Side-chain preferences of a minibinder against head decoration protein D

The target is a Desulfovibrio protein of the bacteriophage lambda head decoration protein D family. Its binding site spans strands, neighbouring loops and the end of a helix.

Target sequence: MSKVTAHSYEFGLRFSELVIHEIDTRYSREKVMLAASCGDLGFGTVLTRDADGNYTALKEADGTLGDAKAVLIQTAPNADAPQEVTVLRGYAIINKNKLLFDSSVVKKDEAVQALHDLGFAIRAIEEVEDDV

Starting minibinder, 75 residues: GPTEREELLLAIYKAQLPQLLQLMDKYRRDAAEEGSKEAAAIADSLNKQIRPLVDKYDDVYEELQRKLKEIAKHQ

Backbone model:
């Protein structure tokens, strides 16, 4: 199995863990630009939009949480120039336990509420063993 | 059958939501391109109507999945 094939399979598994259902992919997905030099971003990263319209990881500084705007549905290596990525913008059912947050984010419940306000439906699904 | 209600409701929501979303996105584009505060307000009003429908869709989708899981247990 090639490295490319293994990546495609791994993407499918991560997608299905985060995204429970999309009502209509024409409206839940969007192509946006990540800002240059915004670091390596993982699948499920909660994003914000800067003043130039470029997306970066949602961050929290001095008790102030940024504005959650999207959820990244791919990996994105750090790049010297803005890069096009695919995000969820809302109108999908997601598992909040599979979202990724920058280490600065403390107020994760507020970020999830902001995603709900954008038109996400939010579930909290935890993997537990069936029998005790 | 035991899932007919949920399947019908999901089909109804799936038919309704794209029309509202298309209209909301039109007004969002008009607001961005023209700087129109009126178009922005209309888009916001549509989102406030759409959001509860998405939540209701989720509720029905969850119930459908629960019923399908119960059926699979007994086959």
């Amino acid at each position: 199995m090639s490295k490319v094939t293994a990546h495609s399979y791994e993407f499918g598994l991560r997608f299905s863990e985060l995204v429970i259902h999309e009502i209509d992919t024409r409206y839940s997905r969007e192509k946006v630009m990540l800002a240059a030099s915004c670091g390596d971003l993982g699948f499920g990263t909660v994003l914000t939009r800067d003043a130039d319209g470029n997306y970066t990881a949602l961050k929290e500084a001095d008790g102030t949480l940024g504005d959650a705007k999207a959820v990244l549905i791919q990996t994105a290596p750090n790049a010297d120039a803005p890069q096009e990525v695919t995000v969820l913008r809302g109108y999908a059912i997601i598992n909040k336990n599979k979202l990724l947050f920058d280490s600065s984010v403390v107020k994760k419940d507020e970020a999830v509420q902001a995603l709900h306000d954008l038109g996400f439906a939010i579930r909290a699904i935890e993997e537990v063993e069936d029998d005790v | 059958g035991p899932t007919e209600r949920e399947e019908l409701l999901l089909a109804i929501y799936k038919a309704q939501l794209p029309q509202l979303l298309q209209l909301m996105d039109k007004y969002r584009r008009d607001a961005a391109e023209e700087g129109s505060k009126e178009a922005a307000a209309i888009a916001d009003s549509l989102n406030k109507q759409i959001r509860p429908l998405v939540d209701k869709y989720d509720d029905v989708y969850e119930e459908l999945q629960r019923k399908l899981k119960e059926i699979a247990k007994h086959q």

On the target, H21, I23, Y27, Y91, I93 and A121 offer aromatic and aliphatic surface, accompanied by H116 and the charged D24, R89, D117 and R123. The binder's first helix lies along target I23, Y27, R89 and Y91, while its second runs from target Y91 and D117 towards H21, I93 and R123. All structures and binding changes described here are computational predictions rather than experimental observations. Each design is compared with the parent sequence, the best one up to that point.

K14L, in the first helix, leaves predicted binding essentially unchanged. Both lysine and leucine only graze target I23, so the added hydrophobicity apparently finds little to bury. Binder D25 gains contact with target Y27, but the starting sequence remains the parent.

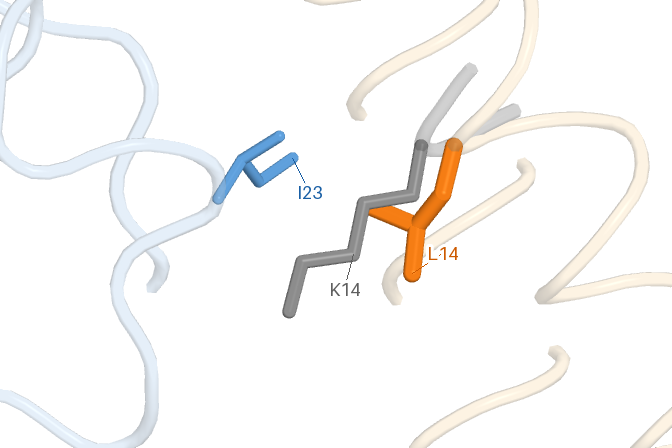
K14L beside target I23, with the old side chain in gray, the new one in orange and the target in blue. The close-ups each come from a single predicted structure, whose polar contacts are dashed; the text counts only contacts that most of the models share.

With D58T, in the second helix, predicted binding is improved. Aspartate rests against target I93 and A121 and forms a salt bridge with R123, whereas threonine keeps only the packing. A neutral side chain with a methyl group may suit this nonpolar patch well enough to outweigh the lost ion pair. Elsewhere, binder K14 settles onto target I23, and binder Q22 hydrogen bonds to target Y27. This design becomes the parent sequence.

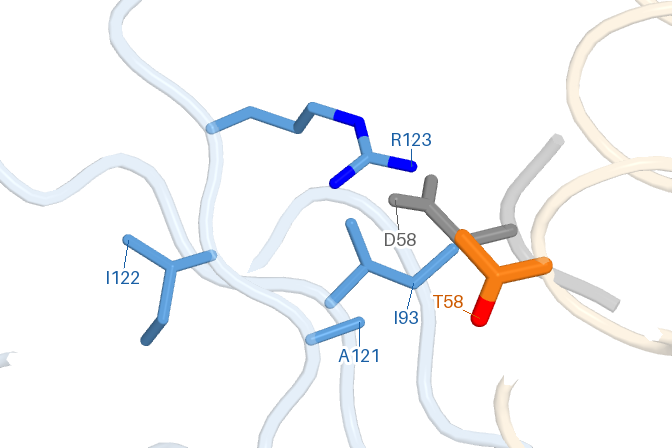
D58T with target I93, A121, I122 and R123.

The K14A design is expected to be a weaker binder and is set aside. In this parent, lysine lies against target I23 and D24, while alanine has no lasting contact. Since leucine is tolerated in the starting sequence, reach may matter more than charge, although the two backgrounds differ.

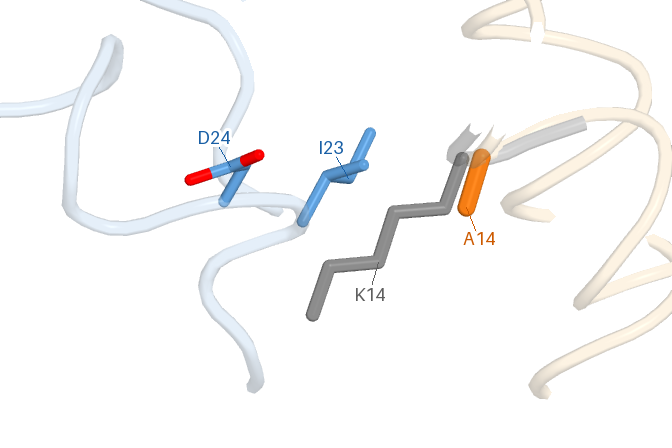
K14A next to target I23 and D24.

Predicted binding is about the same after D55E, and the change is not kept. Aspartate only brushes target H116 from the second helix, while the longer glutamate hydrogen bonds to it and pairs with target R123. Other contacts shift in both directions, and the cost of stripping water from charged groups may offset the new bonds.

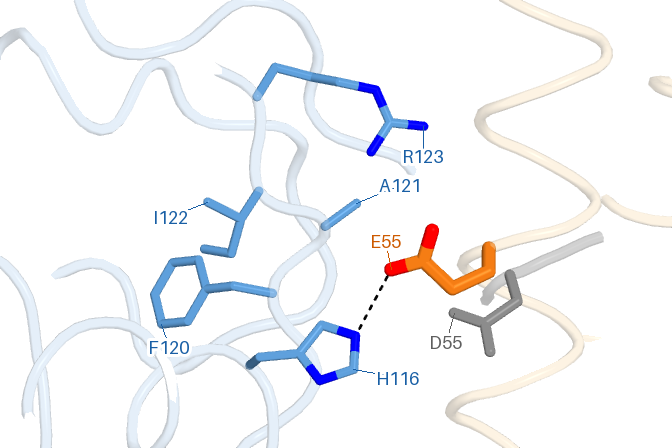
D55E with target H116 and the segment from F120 to R123.

Y57A greatly reduces predicted binding, so tyrosine stays. This second-helix residue hydrogen bonds to target H21 and covers both H21 and I23, whereas alanine scarcely reaches I23. Binder L17 and V54 also lose their packing against target I23, suggesting that the ring supports a larger hydrophobic cluster. A new hydrogen bond from binder K14 to target H21 does not make up the loss.

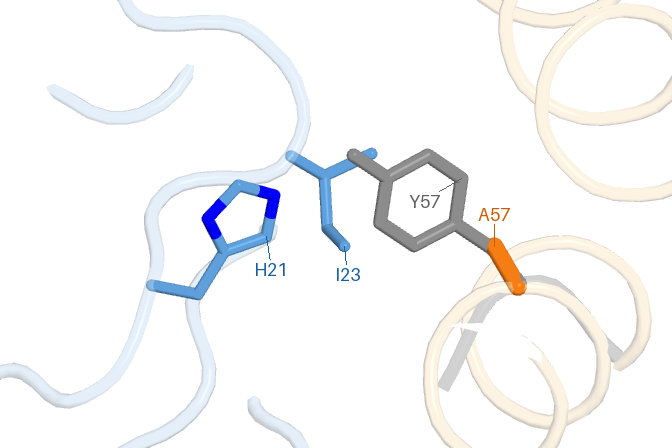
Y57A beside target H21 and I23.

The V54L design is expected to be a much weaker binder and is discarded. Valine, in the second helix, sits against target I23 and Y91. Leucine retains both and extends to target G119, F120 and A121, so the contacts alone do not explain the result. One possibility is that the larger side chain crowds a space that valine already fills.

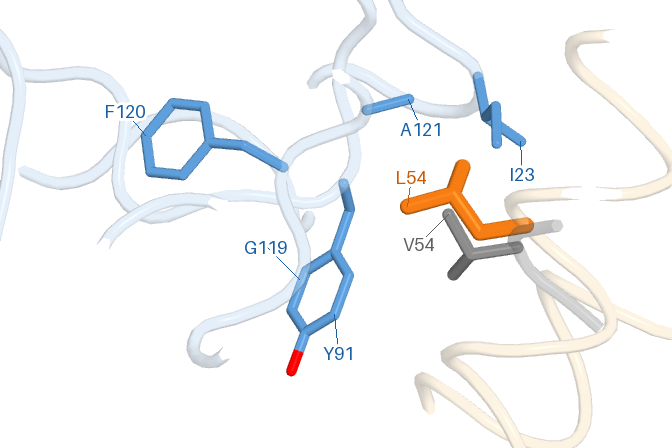
V54L among target I23, Y91, G119, F120 and A121.

Further along the second helix, Y61N sharply reduces predicted binding. Tyrosine lies across target H21 and I93, but asparagine makes no persistent contact, presumably because it is too short and polar to replace the ring. First-helix contacts also rearrange, and the parent sequence is retained.

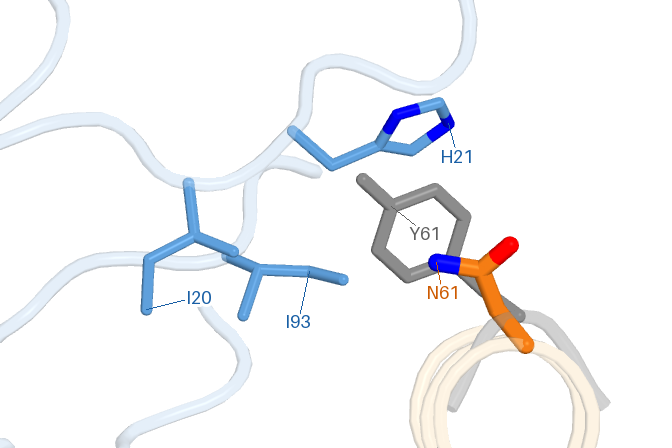
Y61N near target I20, H21 and I93.

With V54N, predicted binding is greatly reduced, and valine is kept. Asparagine trades the packing against target I23 and Y91 for a hydrogen bond to the backbone of target G119, probably poor compensation for placing an amide in nonpolar surroundings. Together with V54L, this suggests that the position needs both compactness and hydrophobicity.

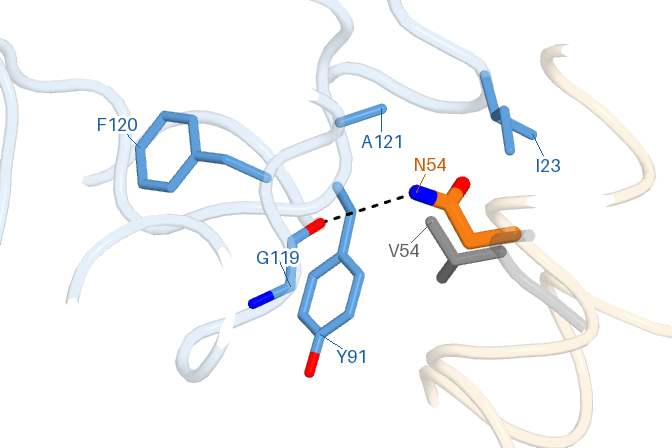
V54N with target I23, Y91, G119, F120 and A121.

Y61D is expected to give a far weaker binder and is not adopted. The ring that covers target H21 and I93 is gone, and the design cannot be placed reliably on the target, so its contacts are uncertain. The outcome agrees with Y61N in suggesting that a small polar residue cannot serve here.

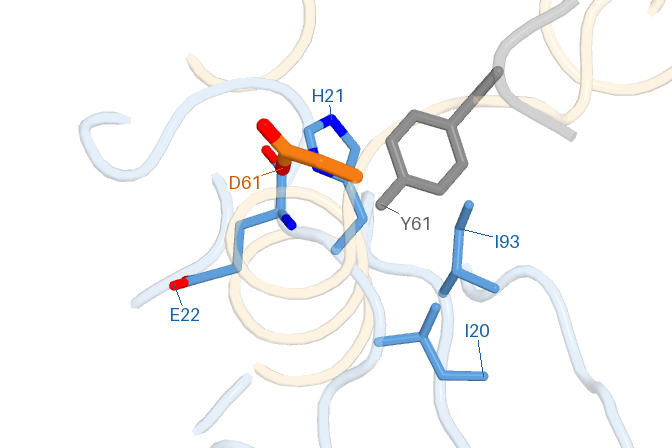
Y61D, laid onto the parent's pose, with target I20, H21, E22 and I93.

P18I, in the first helix, greatly improves predicted binding. Both residues contact target Y27, but isoleucine offers the ring more hydrocarbon surface and restores the backbone hydrogen bond donor that proline lacks, which may steady the helix. Binder K14 also gains a hydrogen bond to the backbone of target I23, and binder R51 a salt bridge with target D117. The parent sequence now carries P18I/D58T.

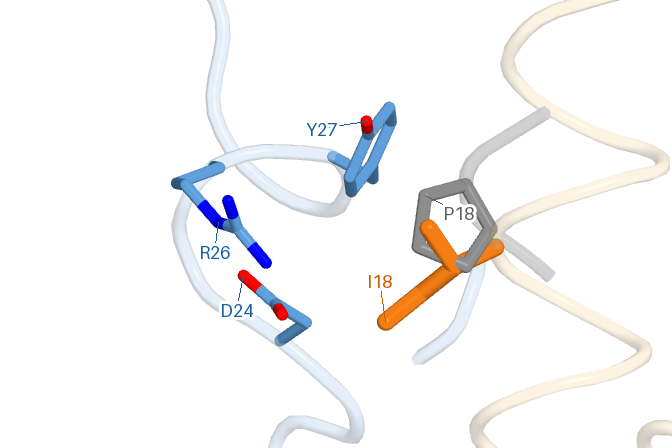
P18I beside target D24, R26 and Y27.

At the adjacent position, L17E is expected to make a much weaker binder, so leucine remains. Glutamate still lies against target I23, as leucine does, but brings a carboxylate to a nonpolar surface, where shedding water is probably costly. Binder K14 also loses its contact with target D24, and gains elsewhere at target Y27 and Y91 do not compensate.

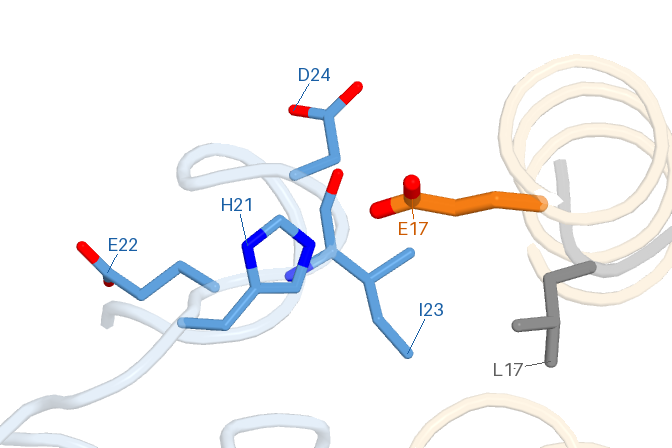
L17E, with the parent laid onto the new pose, near target H21, E22, I23 and D24.

Predicted binding is improved by L21I. This first-helix position meets target Y27 and Y91 before and after the change, so the contacts give no clear reason. Branching closer to the backbone may simply fit the two rings better. The change is carried forward, giving a parent sequence with P18I/L21I/D58T.

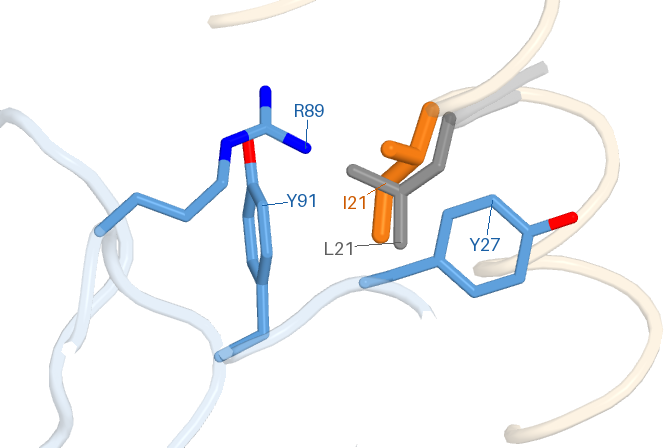
L21I with target Y27, R89 and Y91.

R51L makes no appreciable difference to predicted binding and is not retained. Leucine preserves the second helix's packing against target D117 but gives up arginine's salt bridge to it. That ion pair seems to contribute little net benefit, perhaps because water competes for both charges.

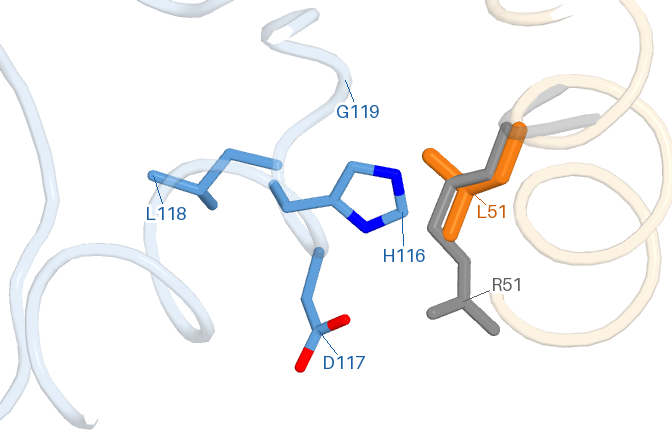
R51L alongside target H116, D117, L118 and G119.

Made in the present parent, D55E again leaves predicted binding effectively unchanged, and aspartate stays. Glutamate turns a marginal contact with target H116 into a hydrogen bond, this time without a salt bridge to target R123. The extra bond thus brings no evident advantage in either background.

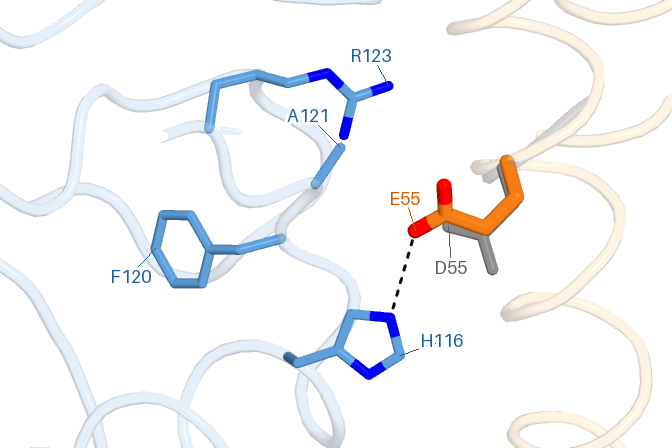
D55E near target H116, F120, A121 and R123.

The Q22E design is expected to bind about as well as its parent, which is kept. Glutamine and glutamate have nearly the same shape, and each reaches from the first helix to rest on target Y27 and hydrogen bond to it. The added charge appears to matter little.

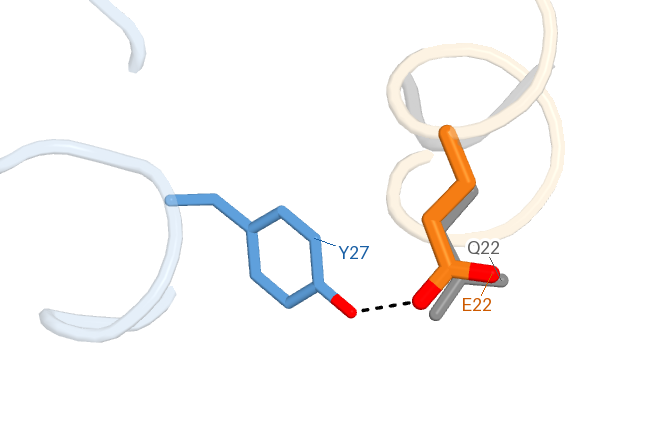
Q22E beside target Y27.

Predicted binding is reduced by M24R, and the change is dropped. Methionine, in the first helix, only skims target R89 and Y91. Arginine hydrogen bonds to Y91 but brings a positive charge close to R89. Repulsion may explain the accompanying losses: the salt bridge from binder D25 to target R89, the hydrogen bond from binder N47 to the target D117 backbone, and the packing of binder I50 against target Y91. A new bond from binder R51 to that same backbone does not offset them.

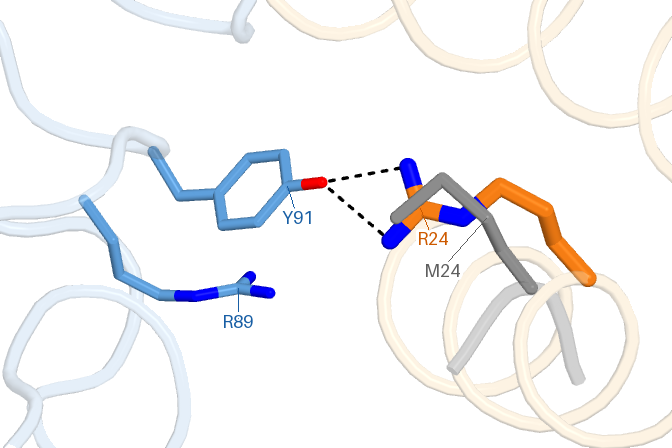
M24R with target R89 and Y91.

After D55L, predicted binding is largely unchanged, and the parent sequence stands. Aspartate makes glancing contact with target H116, and leucine is just as loosely engaged with target H116, A121 and R123. Tolerance of both glutamate and leucine suggests a peripheral position.

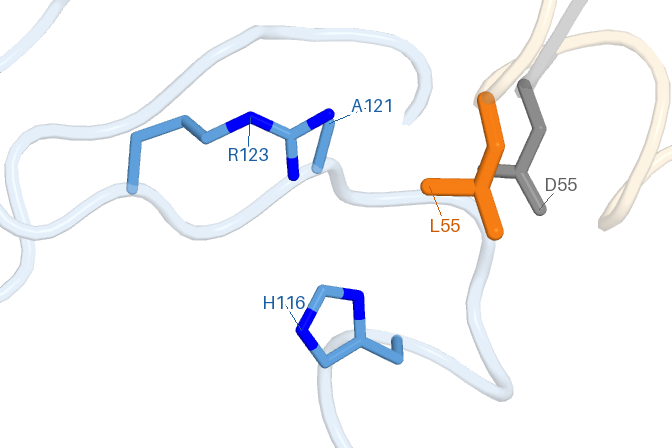
D55L next to target H116, A121 and R123.

The best design of the series is P18I/L21I/D58T. It is expected to be a much stronger binder than the starting sequence, and its interface is predicted with confidence.

Its sequence: GPTEREELLLAIYKAQLIQLIQLMDKYRRDAAEEGSKEAAAIADSLNKQIRPLVDKYTDVYEELQRKLKEIAKHQ

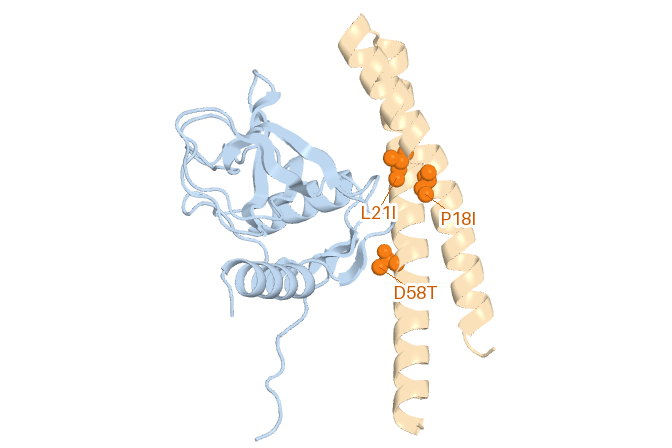
The whole final complex, with the target in pale blue, the binder in pale orange and the side chains changed by P18I/L21I/D58T as orange spheres.

Taken together, the predictions favor closely fitted nonpolar contact along both binder helices. On the first, they favor leucine at position 17 against target I23, isoleucine rather than proline at 18 against target Y27, and isoleucine at 21 against target Y27 and Y91, with a side chain longer than alanine at 14. On the second, they favor a compact valine at 54 against target I23, tyrosines at 57 and 61 over target H21, I23 and I93, and threonine rather than aspartate at 58 against target I93 and A121. Binder positions 22, 51 and 55 tolerate the changes tried, and an extra hydrogen bond or salt bridge is by itself a poor guide to predicted binding. The binder changes to avoid, on these predictions, are replacing either tyrosine with a small residue, putting a larger or polar side chain at 54, introducing a negative charge at 17, and adding a positive charge at 24 beside target R89.